# Substitutions in an antibody Fv directed at a CARD domain-containing protein

The Fv covers a mostly helical surface on the CARD domain-containing protein of Oryzias melastigma. Two stretches of the target form this surface: a largely polar segment in the N-terminal half, and a segment near the C-terminus where a run of acidic residues leads into aromatic and aliphatic side chains. All structures and binding effects described here are computed, and none has been measured.

Target sequence: MKDHEQQNSSLHTEKLRRKRLAFIEKVSHPTLNTLLLKMCQCGVITSSEEENIRAENHRSERARLLWDTVTNKGASSILIEKLKDEDEFCFEYLILNCSQF

Starting design: VH: DVQLQESGPSLVKPSQTLSLTCSVTGDSVTSRGWSWIRKFPGNRLEYMGYVSSSGRTYYNPSLKSRISITRDTSKNQYYLDLNSVTTEDTATYYCANFSGEYWGQGTLVTVSA VL: DIVLTQSPATLSVTPGNSVSLSCRASQSVGLPLHWYQQKSHESPRLLIKASSILMSGIPSRFSGSGSGTDFTLSINSVETEDFGMYFCQQSYGRIATFGGGTKLEIK

Backbone model:
């Protein structure tokens, strides 16, 4: 039944959207810089992409750009895993604030 | 099995530095974030701060400039230093992991002349 | 600072009866509101995470509800081991704050 598949896809998309908002709201500038380096080191983003993202000086805009660049490559799970290591507050907020879905 | 145990002095004089150790077993001190929480007489709990698994520290603004949290990976321990204590720092001090799943037994520290 | 106000301060109950404990936040904290139990001479024990998620090993008679500013911990059919202090804690802010506690005592 397509209704169940559309409901599951819509729920997954909503979970990702809520995680994006939580990340942008709570991630610190030092954590962003570390994540950016790690995403480049593990090959998720290119050196050119890292340079462009790092050029954005506003914390929230840098967070948006990093998240969107990584997500467009289908690698949001890798970013979230590295976030857990770097900032337990941001990670737990992201996971717990979205756990009801 | 993660276990935490506080150790340190039970009596500290005003103006001195309160220094406590948390010994961690069953997990690496670098594998997660670790917190200090204290409970005042009268059952009021205060979150003091934490050190992240990456080593970054975050402190309660009410304790800013007086608090330091550090760790020693070779001993698998983390530490609380609270400078310039007063009698109002008398409390039971707990170590805990960041998410509050594992707590030490607590240690009463009295600040008295 | 996010202030958490717990009520009542003390709740006397006969074992077998059900109770509800309230925690109200001075501003919306969304879902990251947690409940701890602390018995005499023991460390706090995490019961409920993110308003309603029961921690592993916690009896199913405990439940939590609420979001935003008003939160409730419910205990169905209180047992003698349930007496002690209950605290709420928010982690919407990077530095957590706790409520003042509710003492659950035998009638």
């Amino acid at each position: 039944m397509k209704d169940h598949e559309q409901q599951n896809s819509s729920l997954h998309t909503e979970k990702l959207r809520r995680k994006r908002l939580a990340f942008i709201e709570k991630v610190s500038h030092p954590t962003l810089n570390t994540l950016l380096l790690k995403m480049c080191q593990c090959g998720v983003i290119t050196s050119s992409e890292e340079e462009n993202i790092r050029a954005e000086n506003h914390r929230s805009e840098r967070a948006r750009l990093l998240w969107d660049t990584v997500t467009n490559k289908g690698a949001s799970s890798i970013l979230i895993e590295k976030l857990k290591d770097e900032d337990e507050f941001c990670f737990e907020y992201l996971i717990l604030n979205c756990s009801q879905f | 099995d993660v276990q935490l145990q506080e150790s340190g002095p039970s009596l500290v004089k005003p103006s001195q530095t309160l220094s406590l150790t948390c010994s961690v077993t069953g997990d690496s001190v670098t594998s997660r974030g670790w917190s200090w929480i204290r409970k005042f007489p009268g059952n009021r709990l205060e979150y003091m701060g934490y050190v992240s698994s990456s080593g970054r520290t975050y402190y309660n603004p009410s304790l800013k400039s007086r608090i330091s949290i550090t760790r020693d990976t070779s001993k698998n321990q983390y530490y609380l230093d609270l400078n310039s204590v007063t009698t109002e720092d008398t409390a039971t001090y707990y170590c805990a992991n960041f998410s509050g799943e594992y707590w030490g037994q607590g240690t009463l520290v009295t600040v008295s002349a | 600072d996010i202030v958490l106000t717990q009520s009542p301060a003390t709740l006397s109950v006969t074992p077998g009866n059900s109770v509800s404990l309230s925690c109200r936040a001075s501003q919306s904290v969304g879902l990251p509101l947690h409940w701890y139990q602390q018995k005499s001479h023991e460390s706090p024990r995490l019961l409920i995470k993110a308003s309603s998620i029961l921690m592993s090993g916690i009896p199913s008679r405990f439940s939590g509800s609420g979001s935003g500013t008003d939160f409730t911990l419910s205990i169905n059919s209180v047992e003698t081991e349930d007496f002690g202090m209950y605290f709420c804690q928010q982690s919407y802010g990077r530095i957590a704050t706790f409520g003042g506690g509710t003492k659950l005592e035998i009638k």

Numbering is sequential along each chain and follows no antibody scheme. Binder residues are labelled VH or VL, and unlabelled residues belong to the target. Each design is made from, and compared with, the incumbent, meaning the best design so far.

## CDR-H2 beside Thr34 and Glu86

VH R32Q/R56K is predicted to be strongly deleterious. In the starting design, VH Arg56 hydrogen-bonds to Thr34 and forms a salt bridge with Glu86, while VH Arg32 in CDR-H1 only grazes Glu88. Lysine keeps the positive charge but lacks arginine's broad, flat guanidinium group, and glutamine removes a charge near an acidic surface. The variant cannot be placed reliably on the target, and the effects of the two substitutions cannot be separated.

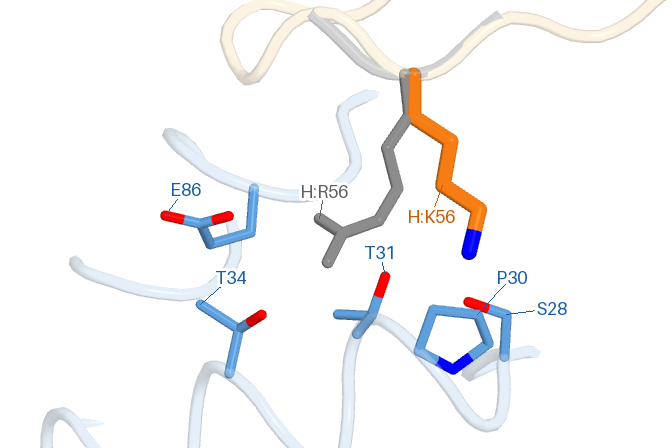
VH R56K laid onto the incumbent's pose, with the old side chain in gray, the new one in orange and target Ser28, Pro30, Thr31, Thr34 and Glu86 in blue. In every panel, a dashed line is a polar contact in that particular model; the text counts only contacts that most of the models share.

Pairing VH R56S with VL L31Y is also predicted to be strongly deleterious. Serine is probably too short to reach the partners of VH Arg56, while tyrosine puts a larger ring where VL Leu31 rests against Gln100. No dependable model of the complex emerges, and either change could be responsible.

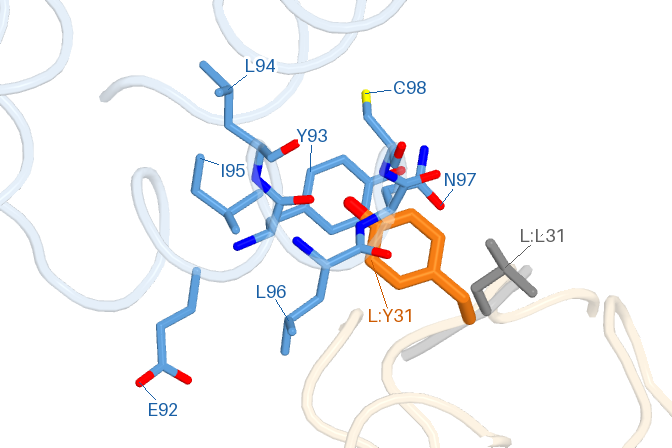
VL L31Y superimposed on the incumbent's pose, beside the target segment from Glu92 to Cys98.

## CDR-L3 and the heavy-chain loops around Phe89 and Tyr93

For VH R56K/VL Y92D, the predicted effect is strongly deleterious. VL Tyr92 normally spans both stretches of the target: it hydrogen-bonds to Glu25, lies against Lys26 and Tyr93, and uses its backbone for a hydrogen bond to Lys26. Aspartate removes the ring and brings negative charge near Glu25. The binding geometry is unresolved, and the accompanying VH substitution leaves the cause ambiguous.

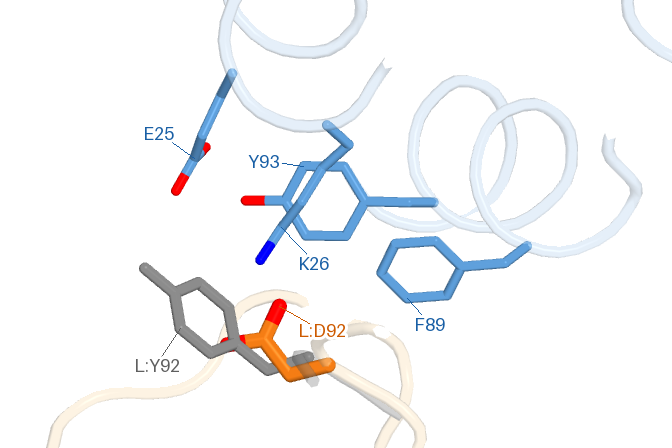
VL Y92D from the double substitution, overlaid on the incumbent's pose with target Glu25, Lys26, Phe89 and Tyr93.

On its own, VL Y92D is predicted to be strongly deleterious too. This substitution is therefore enough to cause a large loss, even with VH Arg56 intact. Lost ring packing and repulsion from Glu25 are plausible reasons, although the aspartate's own contacts cannot be established.

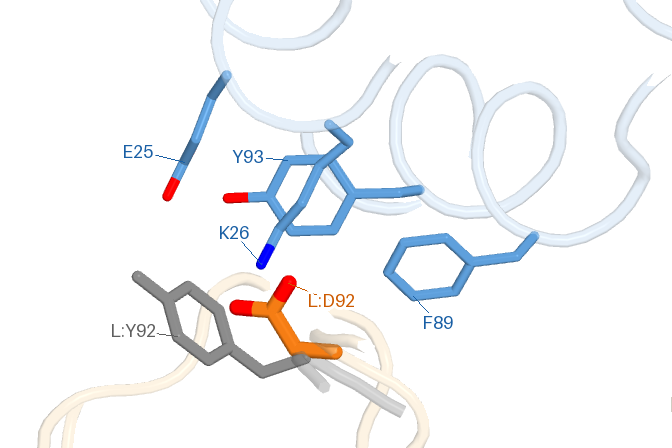
The single substitution VL Y92D laid onto the incumbent's pose, near target Glu25, Lys26, Phe89 and Tyr93.

The prediction for VH F98Y is strongly deleterious. VH Phe98 in CDR-H3 sits against Glu88, Phe89 and Glu92. Tyrosine adds only a hydroxyl group, yet the Fv no longer has a well-defined position on the target. The site may be too tight for the extra atom, or may bury it without a suitable hydrogen-bond partner.

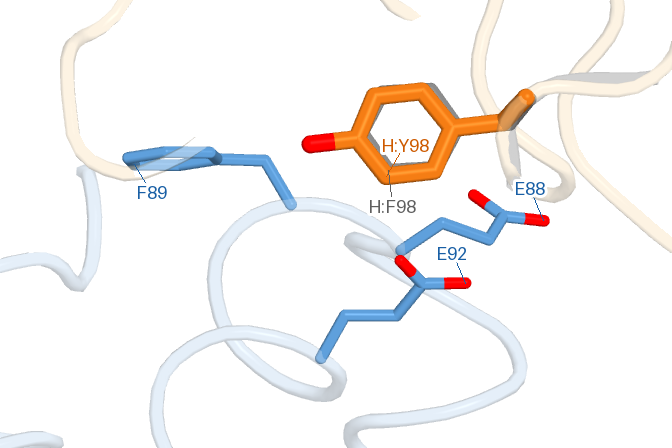
VH F98Y superimposed on the incumbent's pose among target Glu88, Phe89 and Glu92.

VL Y92I is likewise predicted to be strongly deleterious. Isoleucine offers a nonpolar surface to Lys26 and Tyr93, but it is branched and has no hydroxyl for Glu25, and the modelled complex is uncertain. Since neither an acidic nor an aliphatic residue can stand in, the position appears to depend on tyrosine's shape, its hydrogen bonding or both.

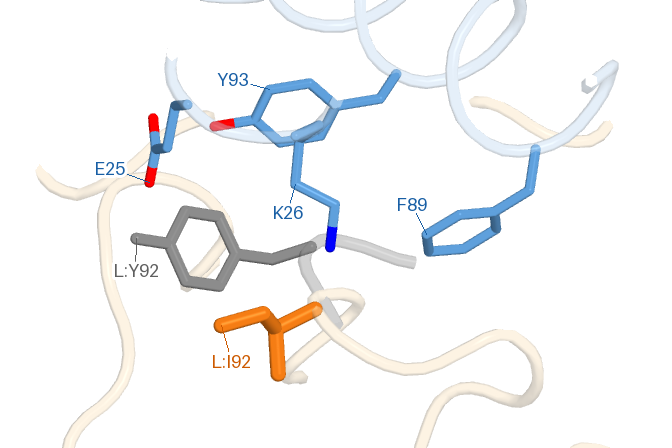
VL Y92I with target Glu25, Lys26, Phe89 and Tyr93.

A design carrying VH Y50R is predicted to be strongly deleterious. VH Tyr50 in CDR-H2 makes only light contact with Asp87 and Phe89. Arginine could in principle pair with the aspartate, but no reliable binding arrangement results. The sparse original contacts do not explain a loss this large.

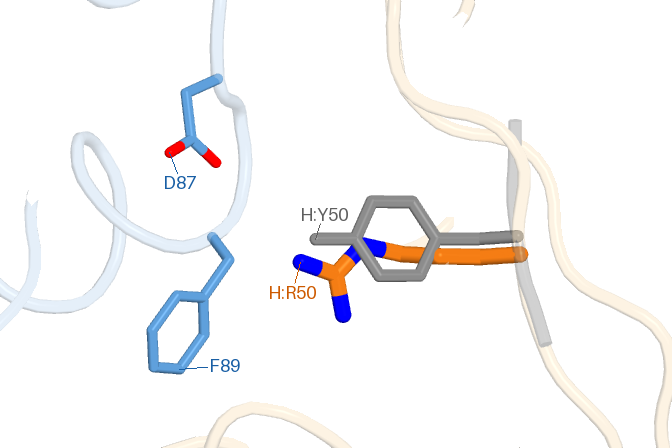
VH Y50R overlaid on the incumbent's pose beside target Asp87 and Phe89.

Together, VH F98K/VL L31S are predicted to be strongly deleterious. Lysine replaces the ring that meets Glu88, Phe89 and Glu92, and serine shortens the side chain that meets Gln100. A charge complementary to the glutamates seems not to compensate for the lost packing. The complex is too uncertain to show this directly, and neither substitution is isolated.

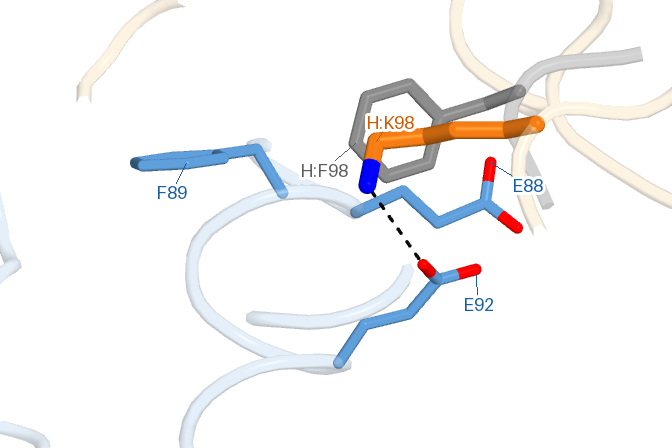
VH F98K with target Glu88, Phe89 and Glu92.

With VL S91P, the predicted outcome is again strongly deleterious. VL Ser91 only brushes Phe89 and Tyr93, so its contacts offer little explanation for the variant's poorly defined placement. Proline restricts the backbone and removes an amide hydrogen, which could distort the loop that presents VL Tyr92. The starting design remains the incumbent.

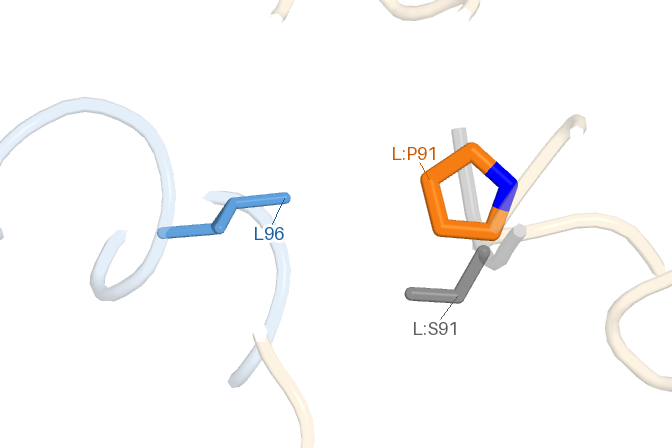
VL S91P with target Leu96.

## CDR-H2 along the acidic run from Asp85 to Glu88

VH S53R/VL G93Q is predicted to be beneficial. VH Ser53 originally hydrogen-bonds to the backbone of Asp85. The arginine forms a salt bridge with Asp85, lies along Lys84, Asp85 and Glu88, and hydrogen-bonds to Glu88 through its own backbone. A long, positive side chain plausibly suits this acidic patch, despite the like charge of Lys84 nearby.

VL Gln93 touches Lys26 and Phe89 only lightly, much as the glycine touches Phe89. The contacts are richer on the VH side, but the gain can be assigned only to the pair. Both substitutions are carried forward in the new incumbent.

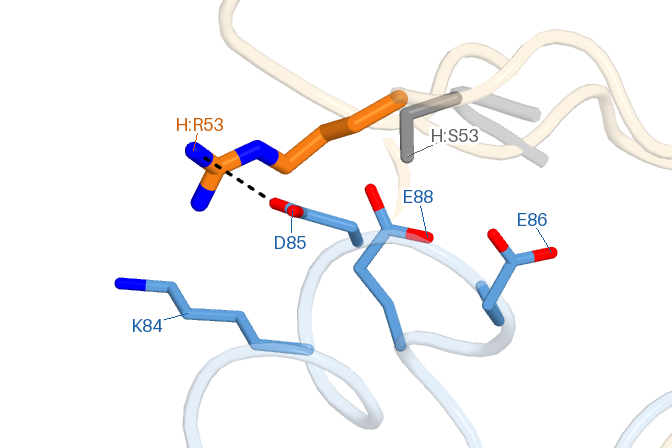
VH S53R with target Lys84, Asp85, Glu86 and Glu88.

Adding VH S52W/VL L31R is predicted to be deleterious. VH Ser52 hydrogen-bonds to the backbone of Asp85 and Glu86, and tryptophan exchanges those bonds for packing against Glu86, Asp87 and Glu88. VL Arg31 gives up leucine's packing with Gln100 and merely skims Leu96, Ser99 and Gln100.

Neighbouring contacts also disappear: the hydrogen bond from VH Tyr50 to Asp87, the packing of VH Arg53 against Lys84, and a backbone-to-backbone bond between VH Ser54 and Asp85. The bulky indole may displace CDR-H2, though the VL change could contribute as well. Neither is kept.

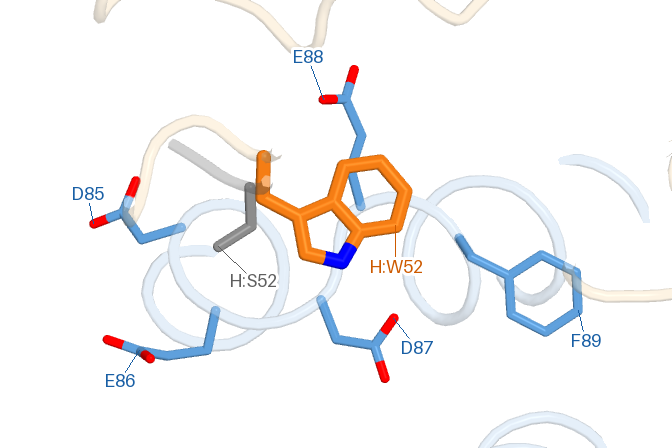
VH S52W beside the target segment from Asp85 to Phe89.

## CDR-H2 over Ser28, Pro30 and Thr34

The substitution VH R56Y is predicted to be beneficial. Tyrosine preserves arginine's packing against Pro30 and its hydrogen bond to Thr34, while giving up the salt bridge with Glu86. That charge pair is thus dispensable in this background, and a rigid ring with a polar tip seems to fit the site better.

The surrounding contacts change too. VH Tyr58 now packs against and hydrogen-bonds to Ser28, VH Ser54 bonds to the Glu86 backbone, and the charge of VH Arg53 is no longer close to Lys84. These gains may outweigh the lost hydrogen bonds from VH Tyr50 to Asp87 and from VH Ser52 to the Glu86 backbone. This design becomes the incumbent.

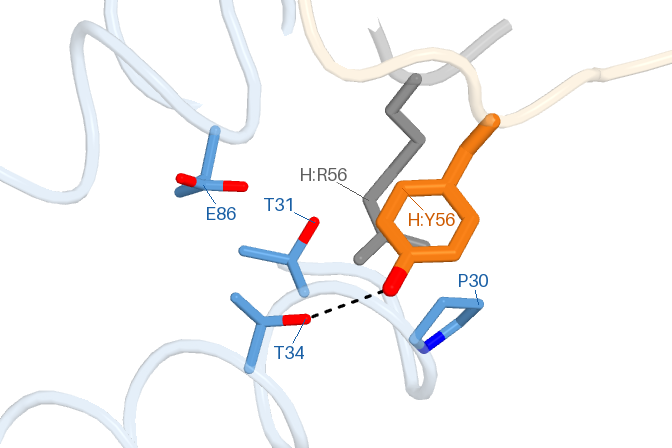
VH R56Y with target Pro30, Thr31, Thr34 and Glu86.

Against this incumbent, VH Y58T is predicted to be strongly deleterious. Both the packing and the hydrogen bond with Ser28 vanish, and threonine finds no stable partner, presumably because its hydroxyl cannot reach as far. VH Arg53 again lies near the like charge of Lys84, and VH Ser54 bonds to the side chain of Glu86 instead of its backbone. The tyrosine, which may help seat the whole loop, is retained.

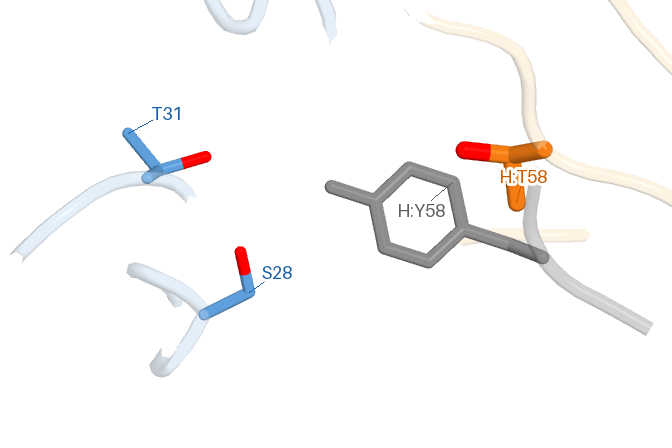
VH Y58T with target Ser28 and Thr31.

## Light-chain contacts from Asp87 to Leu96

The combination VH Y50R/VL P32F is predicted to be strongly deleterious. In the incumbent, VL Pro32 nestles against Tyr93 and Leu96, and VH Tyr50 has marginal contact with Phe89. Phenylalanine could crowd the proline's site, but the variant yields no trustworthy structure of the complex. Because VH Y50R alone is strongly deleterious in the prediction for the starting background, little can be concluded about VL P32F.

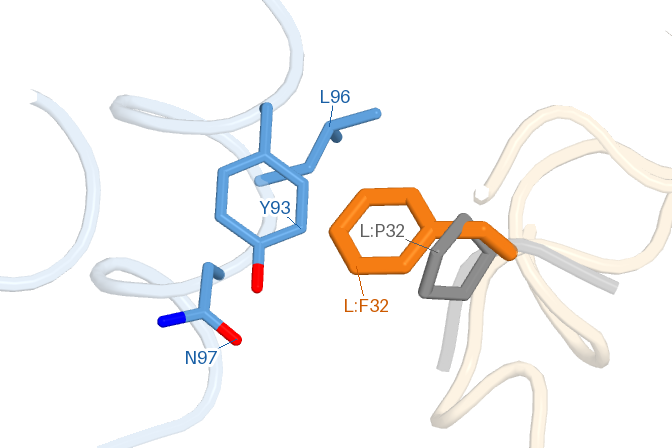
VL P32F with target Tyr93, Leu96 and Asn97.

A strongly deleterious effect is predicted for VL R94L. VL Arg94 links the two target stretches through a hydrogen bond to the Lys26 backbone, a salt bridge with Asp87 and packing against Phe89. Leucine's side chain can supply neither polar interaction, which may be why the Fv cannot be positioned with confidence. The incumbent is unchanged.

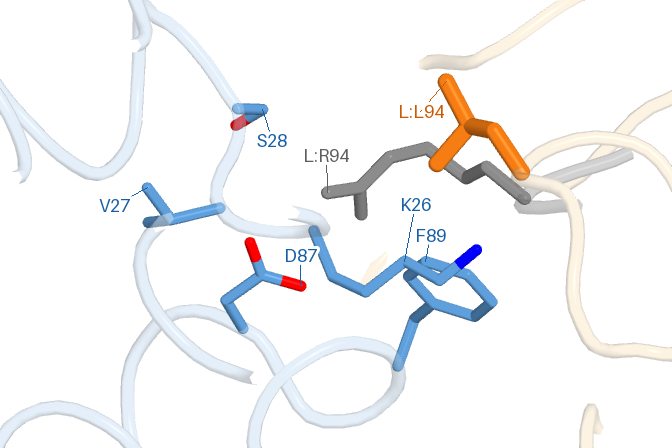
VL R94L laid onto the incumbent's pose with target Lys26, Val27, Ser28, Asp87 and Phe89.

## The interface as a whole

The best design carries VH S53R/R56Y and VL G93Q. It is predicted to be far better than the starting design, and its interface is modelled with confidence.

Final design: VH: DVQLQESGPSLVKPSQTLSLTCSVTGDSVTSRGWSWIRKFPGNRLEYMGYVSRSGYTYYNPSLKSRISITRDTSKNQYYLDLNSVTTEDTATYYCANFSGEYWGQGTLVTVSA VL: DIVLTQSPATLSVTPGNSVSLSCRASQSVGLPLHWYQQKSHESPRLLIKASSILMSGIPSRFSGSGSGTDFTLSINSVETEDFGMYFCQQSYQRIATFGGGTKLEIK

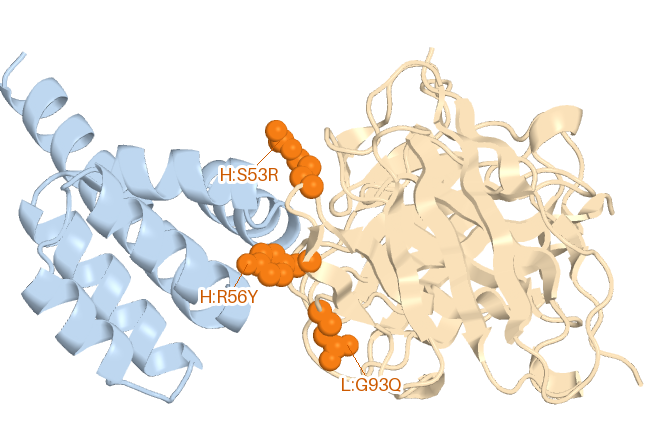
The final complex, with the target in pale blue, the binder in pale orange and the side chains that differ from the start as orange spheres.

The predictions favor a binder that engages both stretches of this surface. Around Phe89 and Tyr93, they call for phenylalanine at VH 98, tyrosine at VL 92 to reach Glu25 and Lys26, and arginine at VL 94 to pair with Asp87. In CDR-H2 they favor tyrosines at VH 56 and VH 58, which combine packing with hydrogen bonds across Ser28, Pro30 and Thr34. Arginine at VH 53 complements Asp85, although its benefit is seen only alongside VL Gln93. The nonpolar VL Leu31, VL Pro32 and VL Ala50 cover Leu96, and a small polar residue at VH 52 appears to suit the acidic run, but none of these is tested alone.

The predictions disfavor removing the rings at VH 58 or VL 92, adding a hydroxyl at VH 98, making VL 94 nonpolar and placing proline at VL 91. They also disfavor arginine at VH 50, despite the nearby Asp87. Even on this acidic surface, positive charge appears useful only where the side chain also fits.